# Reading a minibinder interface on a family I36 peptidase inhibitor

The binder covers a patch of β-strands and adjoining loops, where tyrosines, leucines and prolines lie alongside a few acidic side chains. This surface belongs to the target, a family I36 peptidase inhibitor from Streptomycetaceae.

Target sequence: MGEWMSARKKALVGLASAALVVGFTGTASAGSYNGKCESAGGGEVCIYRLANYGGGLYDTLYSKTTYSGSTYYGTSTAIDNTMSSVKNMDPDTLVYFYQYSGYTGALTGIPPGEQINQVPNDNTASSHCFGSNSACPN

Starting binder, 70 residues: QKDYYPYLYYEFNKFVYPISNIDNYSLRTLKALAKAIGLSKRFDPDKIKSKEELFDKIVEEYEKKIKEKQ

The binder's second strand pairs with a target strand, while its first helix rests against nearby loops. All structures and outcomes here are predictions, with no affinity measurements behind them. Each trial mutates the working design, meaning the best so far, and is compared with it.

## Trial 1

Q: Binder Pro18, in the second strand, packs against target Thr108 and Ile116. What does P18D do?

A: It scores below the working design, and no reliable pose emerges. Aspartate probably pays a price for bringing charge against a largely nonpolar spot.

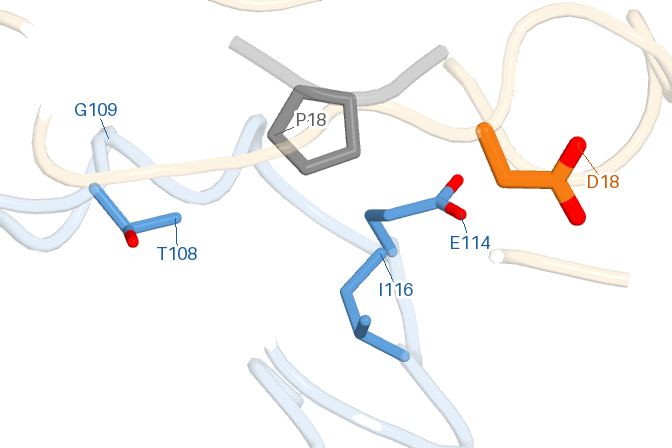
P18D laid onto the earlier design's pose, with the old side chain gray, the new one orange, and target Thr108, Gly109, Glu114 and Ile116 blue. Throughout, dashed lines are the polar contacts of just the one model drawn; the text counts only contacts that most of the models share.

## Trial 2

Q: In the same strand, binder Tyr17 lies on target Leu94, Tyr96 and Gly109. How does Y17S fare?

A: The mutation is predicted to destabilize the complex. The binder's placement becomes uncertain, plausibly because serine cannot cover the surface that the ring does.

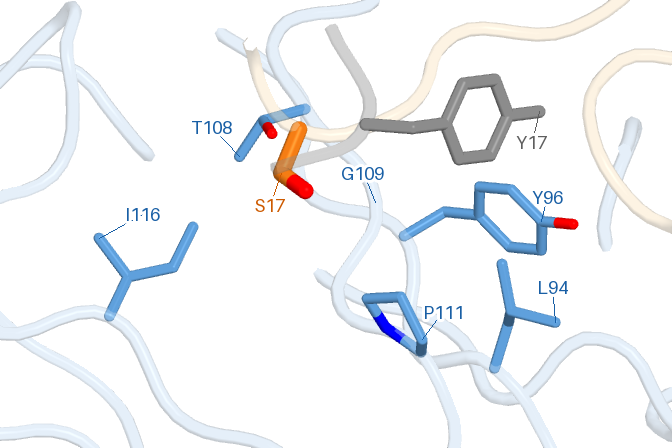
Y17S with target Leu94, Tyr96, Gly109 and their neighbors.

## Trial 3

Q: Binder Thr29, in the first helix, rests on target Pro112. What follows from T29L?

A: The variant scores below the working design. It has no dependable pose, but leucine may be too bulky where the helix meets this loop.

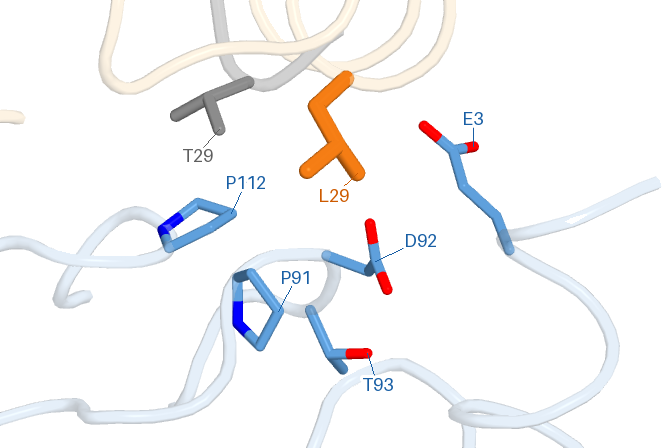
T29L near target Pro91, Asp92 and Pro112.

## Trial 4

Q: Phe15, in the binder's second strand, nestles among target Tyr96, Tyr98, Ala106, Thr108 and Asn138. What is the effect of F15T?

A: It is predicted to destabilize the complex, leaving the binding mode unclear. A small, polar threonine likely leaves this aromatic-lined site underfilled.

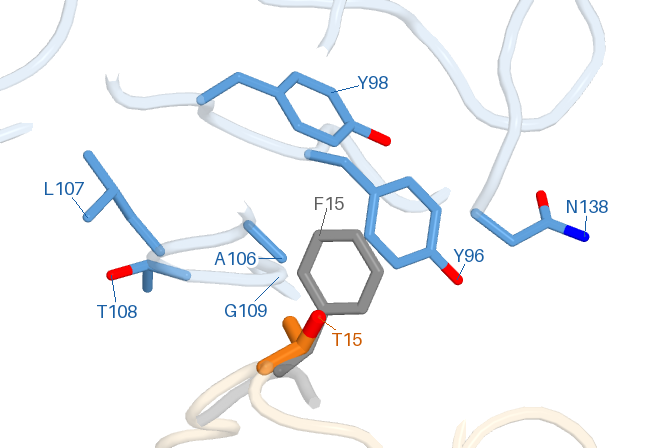
F15T among target Tyr96, Tyr98, Ala106, Thr108 and Asn138.

## Trial 5

Q: T29K puts lysine where binder Thr29 meets target Pro112. How does it compare?

A: It scores below the working design, still the starting sequence, and cannot be placed with confidence. Lysine and leucine differ in charge but are both larger than threonine, which suggests that size matters here.

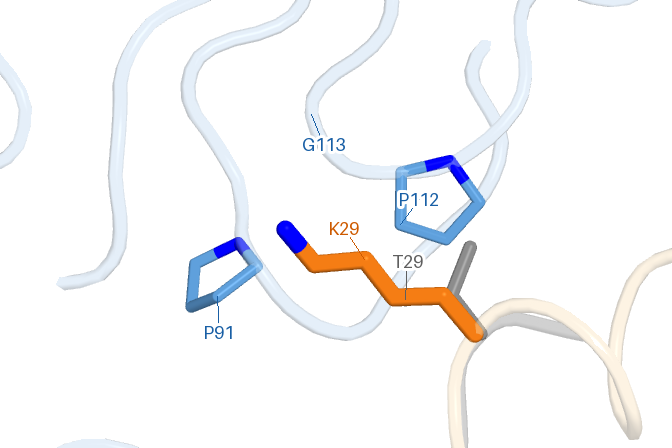
T29K beside target Pro91, Pro112 and Gly113.

## Trial 6

Q: Binder Lys14, in the loop before the second strand, only grazes target Ala106 and Leu107. What does K14G do?

A: It scores far above the working design and is carried forward. Gly14 brushes the same residues just as lightly, so contacts do not explain the gain. Glycine allows backbone angles that other residues resist, and may relax the turn into the strand.

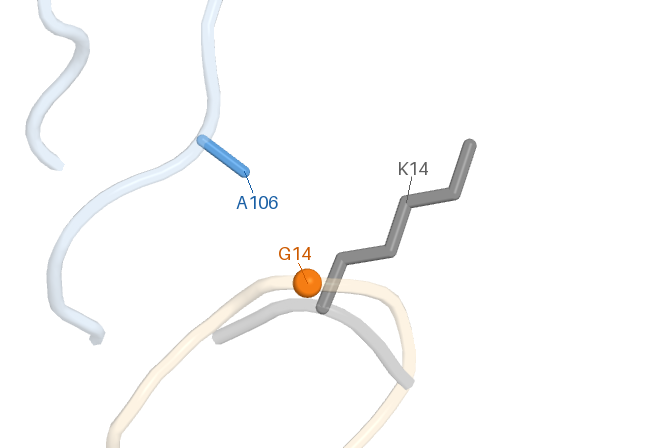
K14G next to target Ala106.

## Trial 7

Q: F15I replaces the binder ring that sits against target Tyr96, Tyr98 and their neighbors with isoleucine. What happens?

A: The variant scores far below the working design and lacks a trustworthy pose. Hydrophobicity alone seems insufficient, as a branched side chain cannot reproduce the reach and flat face of phenylalanine.

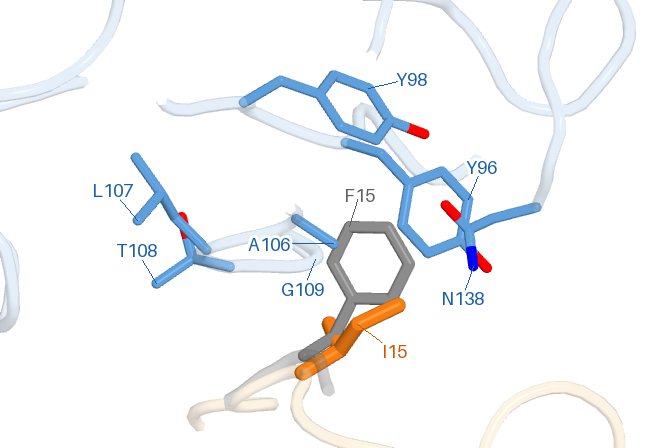
F15I with target Tyr96, Tyr98, Ala106 and Thr108.

## Trial 8

Q: Binder Val16, in the second strand, forms backbone hydrogen bonds with target Leu107 and Gly109. How does V16W fare?

A: It scores about level with the working design, so valine stays. Trp16 keeps those bonds, and binder Pro18 picks up target Pro111. Pairing through the backbone probably makes the side chain secondary.

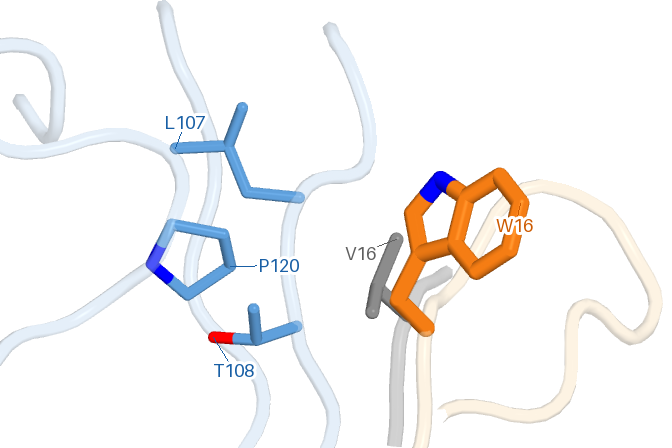
V16W beside target Leu107, Thr108 and Pro120.

## Trial 9

Q: Tyr5, in the binder's opening loop, has no lasting contact with the target. What comes of Y5F?

A: Predicted stability is essentially unchanged, and the mutation is not kept. Phe5 merely skims target Asn117, so the missing hydroxyl likely has little role at the interface.

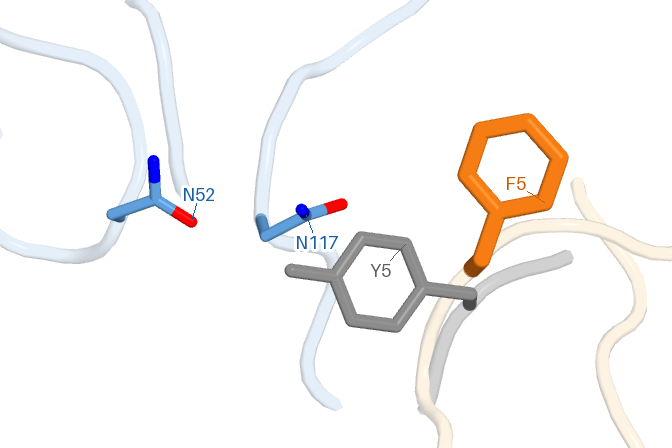
Y5F near target Asn52 and Asn117.

## Trial 10

Q: Binder Ser20, in the loop after the second strand, lightly touches target Glu114. What does S20Y do?

A: It is predicted to destabilize the complex, even though Tyr20 packs against target Glu114 and Ile116. The added contact does not explain the loss; perhaps the ring strains the loop or screens the glutamate from water.

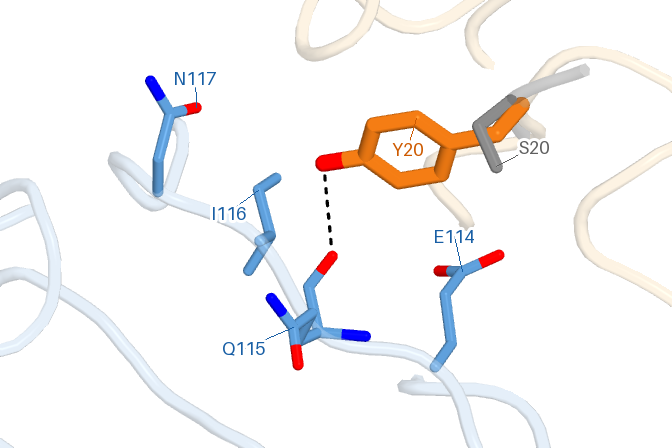
S20Y with target Glu114, Gln115, Ile116 and Asn117.

## Trial 11

Q: In the working design, Leu33 of the first helix just reaches target Pro111. How does L33I compare?

A: It scores far below, with no clear pose. So faint a contact hardly accounts for this. Isoleucine branches next to the backbone and may disturb the helix or its packing within the binder.

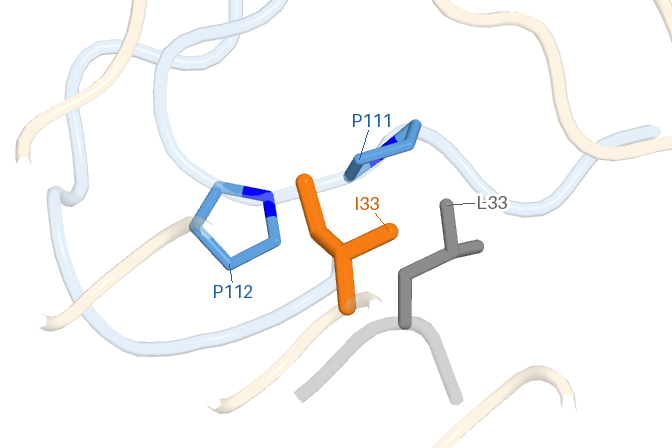
L33I beside target Pro111 and Pro112.

## Trial 12

Q: Y17R places arginine where binder Tyr17 covers target Leu94, Tyr96 and Gly109. What is the result?

A: The mutation is predicted to destabilize the complex greatly, and the pose is unresolved. Arginine has the length that serine lacks, but a flexible, charged chain is probably a poor substitute for a ring on this nonpolar patch.

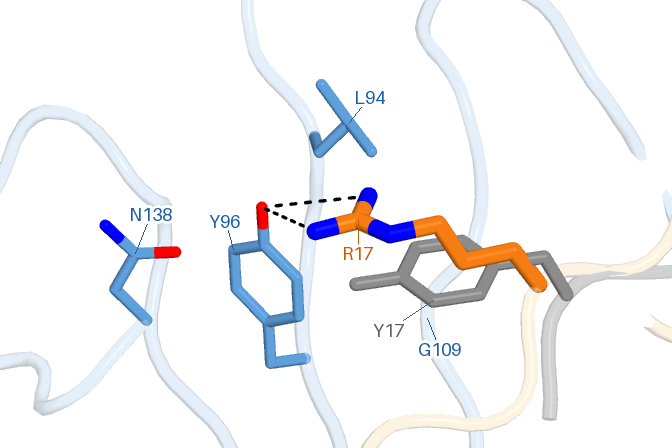
Y17R with target Leu94, Tyr96, Gly109 and Asn138.

## Trial 13

Q: F15G removes the binder side chain lying among target Tyr96, Tyr98, Ala106, Thr108 and Asn138. How does it fare?

A: This variant scores far below the working design and yields no convincing placement. As with threonine and isoleucine, loss of the ring is the likely cause, and glycine may also loosen the strand.

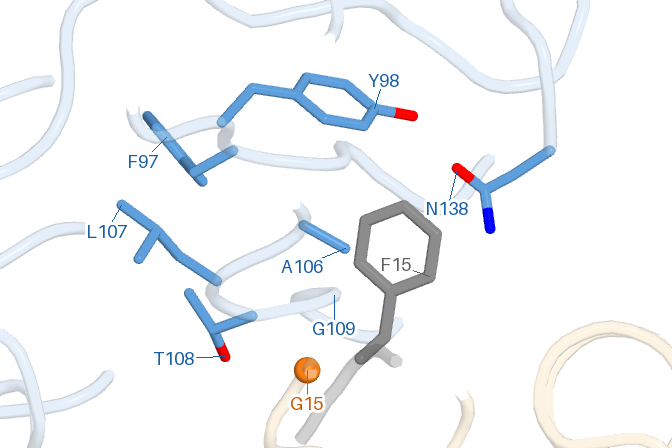
F15G near target Tyr98, Ala106, Thr108 and Asn138.

## Trial 14

Q: Y17F takes the hydroxyl off binder Tyr17, which rests on target Leu94, Tyr96 and Gly109. What follows?

A: The two designs score about alike, and tyrosine stays. Phe17 covers the same residues. Set beside serine and arginine, this suggests that the ring matters and the hydroxyl is dispensable.

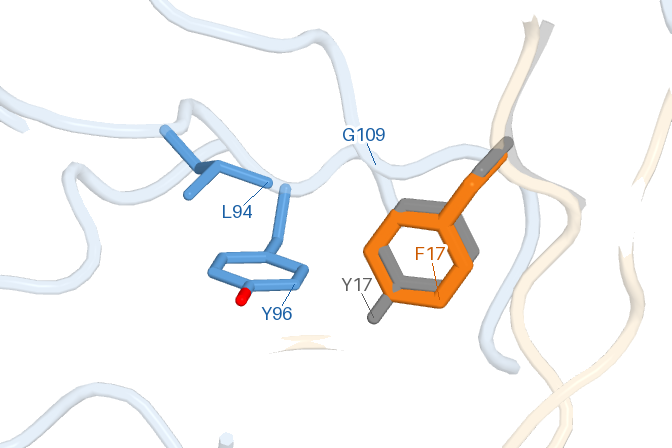
Y17F against target Leu94, Tyr96 and Gly109.

## Trial 15

Q: V16A shortens binder Val16, whose backbone pairs with target Leu107 and Gly109. What is the effect?

A: It scores on a par with the working design and is not adopted. Ala16 retains the hydrogen bonds, and binder Pro18 gains contact with target Pro111. With both alanine and tryptophan tolerated, this position appears to contribute mainly its backbone.

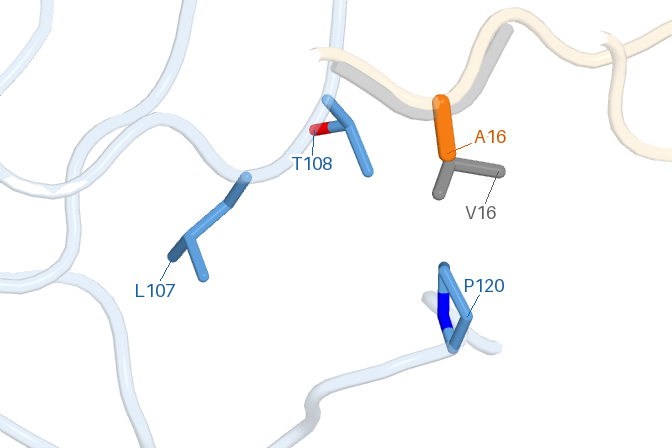
V16A beside target Leu107, Thr108 and Pro120.

## Trial 16

Q: With Gly14 in place, binder Pro18 still lies against target Thr108 and Ile116. What does P18D do in this background?

A: It is predicted to destabilize the complex severely, again without a reliable pose. The altered loop apparently cannot offset trading a compact nonpolar ring for a carboxylate.

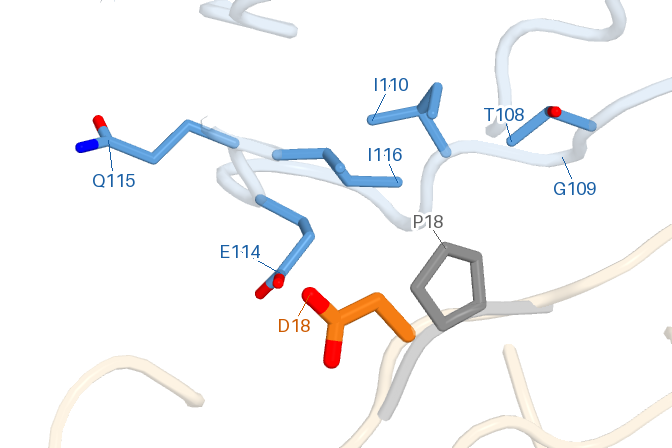
P18D with target Thr108, Ile110, Glu114 and Ile116.

## Trial 17

Q: Binder Ala32, in the first helix, touches target Pro112. How does A32I fare?

A: It is predicted to stabilize the complex and joins the working design. Ile32 still meets Pro112, while binder Pro6 gains contact with target Ile116, and binder Val16 with target Pro120. The larger side chain may fill space under the helix and subtly reseat the binder.

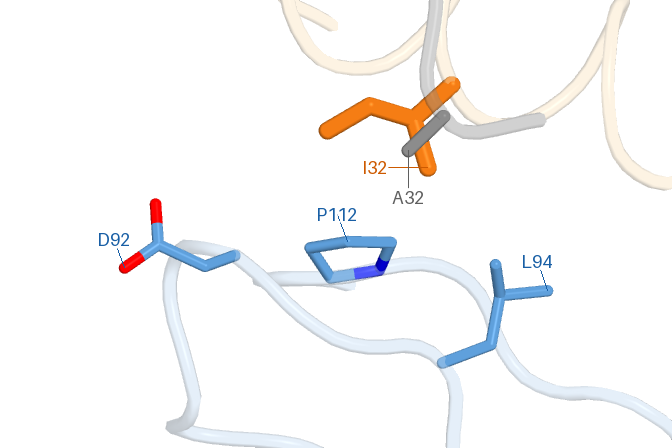
A32I near target Asp92, Leu94 and Pro112.

## Trial 18

Q: Binder Thr29 now both rests on target Pro112 and hydrogen-bonds to its backbone. What does T29L do alongside Ile32?

A: It scores below the working design. Leu29 keeps the packing but loses the hydrogen bond. Elsewhere, binder Pro18 trades target Thr108 and Pro120 for Pro111, and binder Tyr5 leaves target Asn117. Binder Tyr9 gains target Ile116, and the backbone of binder Ser20 bonds to target Glu114. As before, a larger residue seems to fit less well, and the missing hydroxyl may add to the cost.

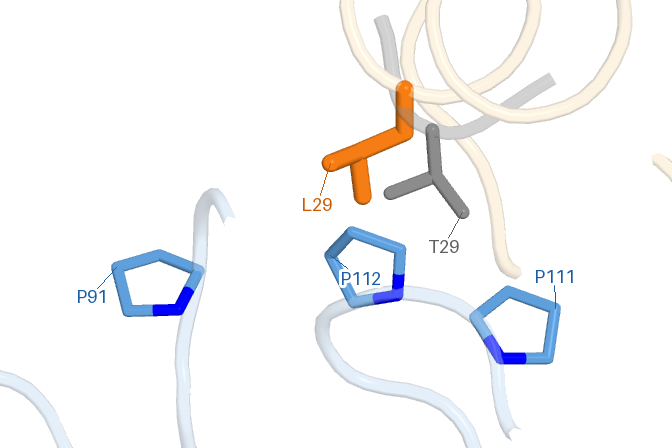
T29L beside target Pro91, Pro111 and Pro112.

## Trial 19

Q: Asp3, in the binder's opening loop, makes no persistent target contact. What comes of reversing its charge with D3K?

A: The variant scores above the working design and replaces it. Lys3 has no steady contact either, but the loop's contacts shift. Binder Tyr7 now packs against target Ile116 and hydrogen-bonds to the backbone and side chain of target Asn117, while binder Tyr4, Tyr5 and Pro6 release target Gln115, Asn117 and Ile116, respectively. The benefit is probably indirect, through how the loop sits.

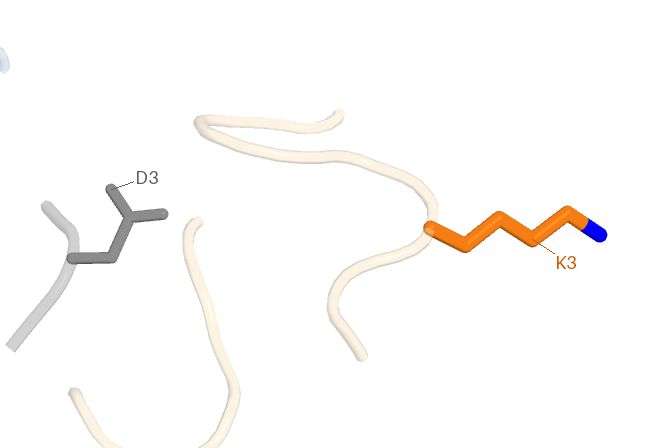
D3K with the earlier binder laid onto the variant's pose and no target residue close enough to draw.

## What this target wants from a binder

The best design is D3K+K14G+A32I, which scores far above the start and has a confidently predicted interface.

Final sequence: QKKYYPYLYYEFNGFVYPISNIDNYSLRTLKILAKAIGLSKRFDPDKIKSKEELFDKIVEEYEKKIKEKQ

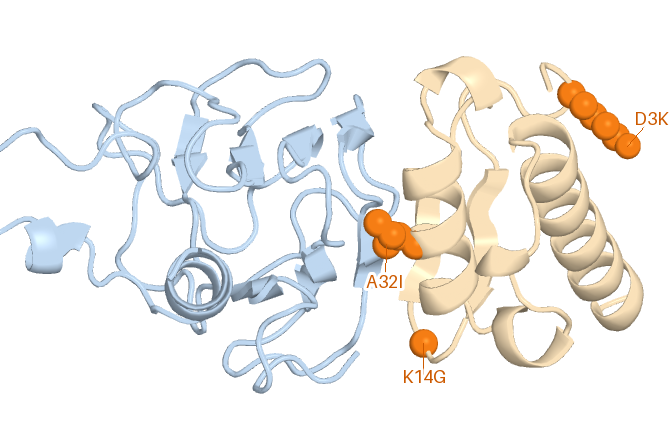
The whole final complex, with the target pale blue, the binder pale orange and the side chains changed by D3K+K14G+A32I as orange spheres.

The predictions favor a binder strand that pairs with target Leu107 and Gly109 through the backbone of position 16, where side-chain size matters little. Around it, they favor phenylalanine at 15 against target Tyr96 and Tyr98, tyrosine or phenylalanine at 17 over target Leu94, and proline at 18 against target Thr108 and Ile116.

On the binder's helix, they favor a small threonine at 29 against target Pro112, leucine at 33, and isoleucine over alanine at 32. In the final model Ile32 lies against target Asp92, which also forms a salt bridge with binder Arg28. In the binder's loops, glycine at 14 and lysine at 3 appear to help indirectly, while Tyr7 hydrogen-bonds to target Asn117, and Ser20 and Tyr25 to target Glu114.

The predictions argue against removing the aromatic rings at binder positions 15 and 17, placing aspartate at 18, adding bulk at 20 or 29, and exchanging leucine for isoleucine at 33.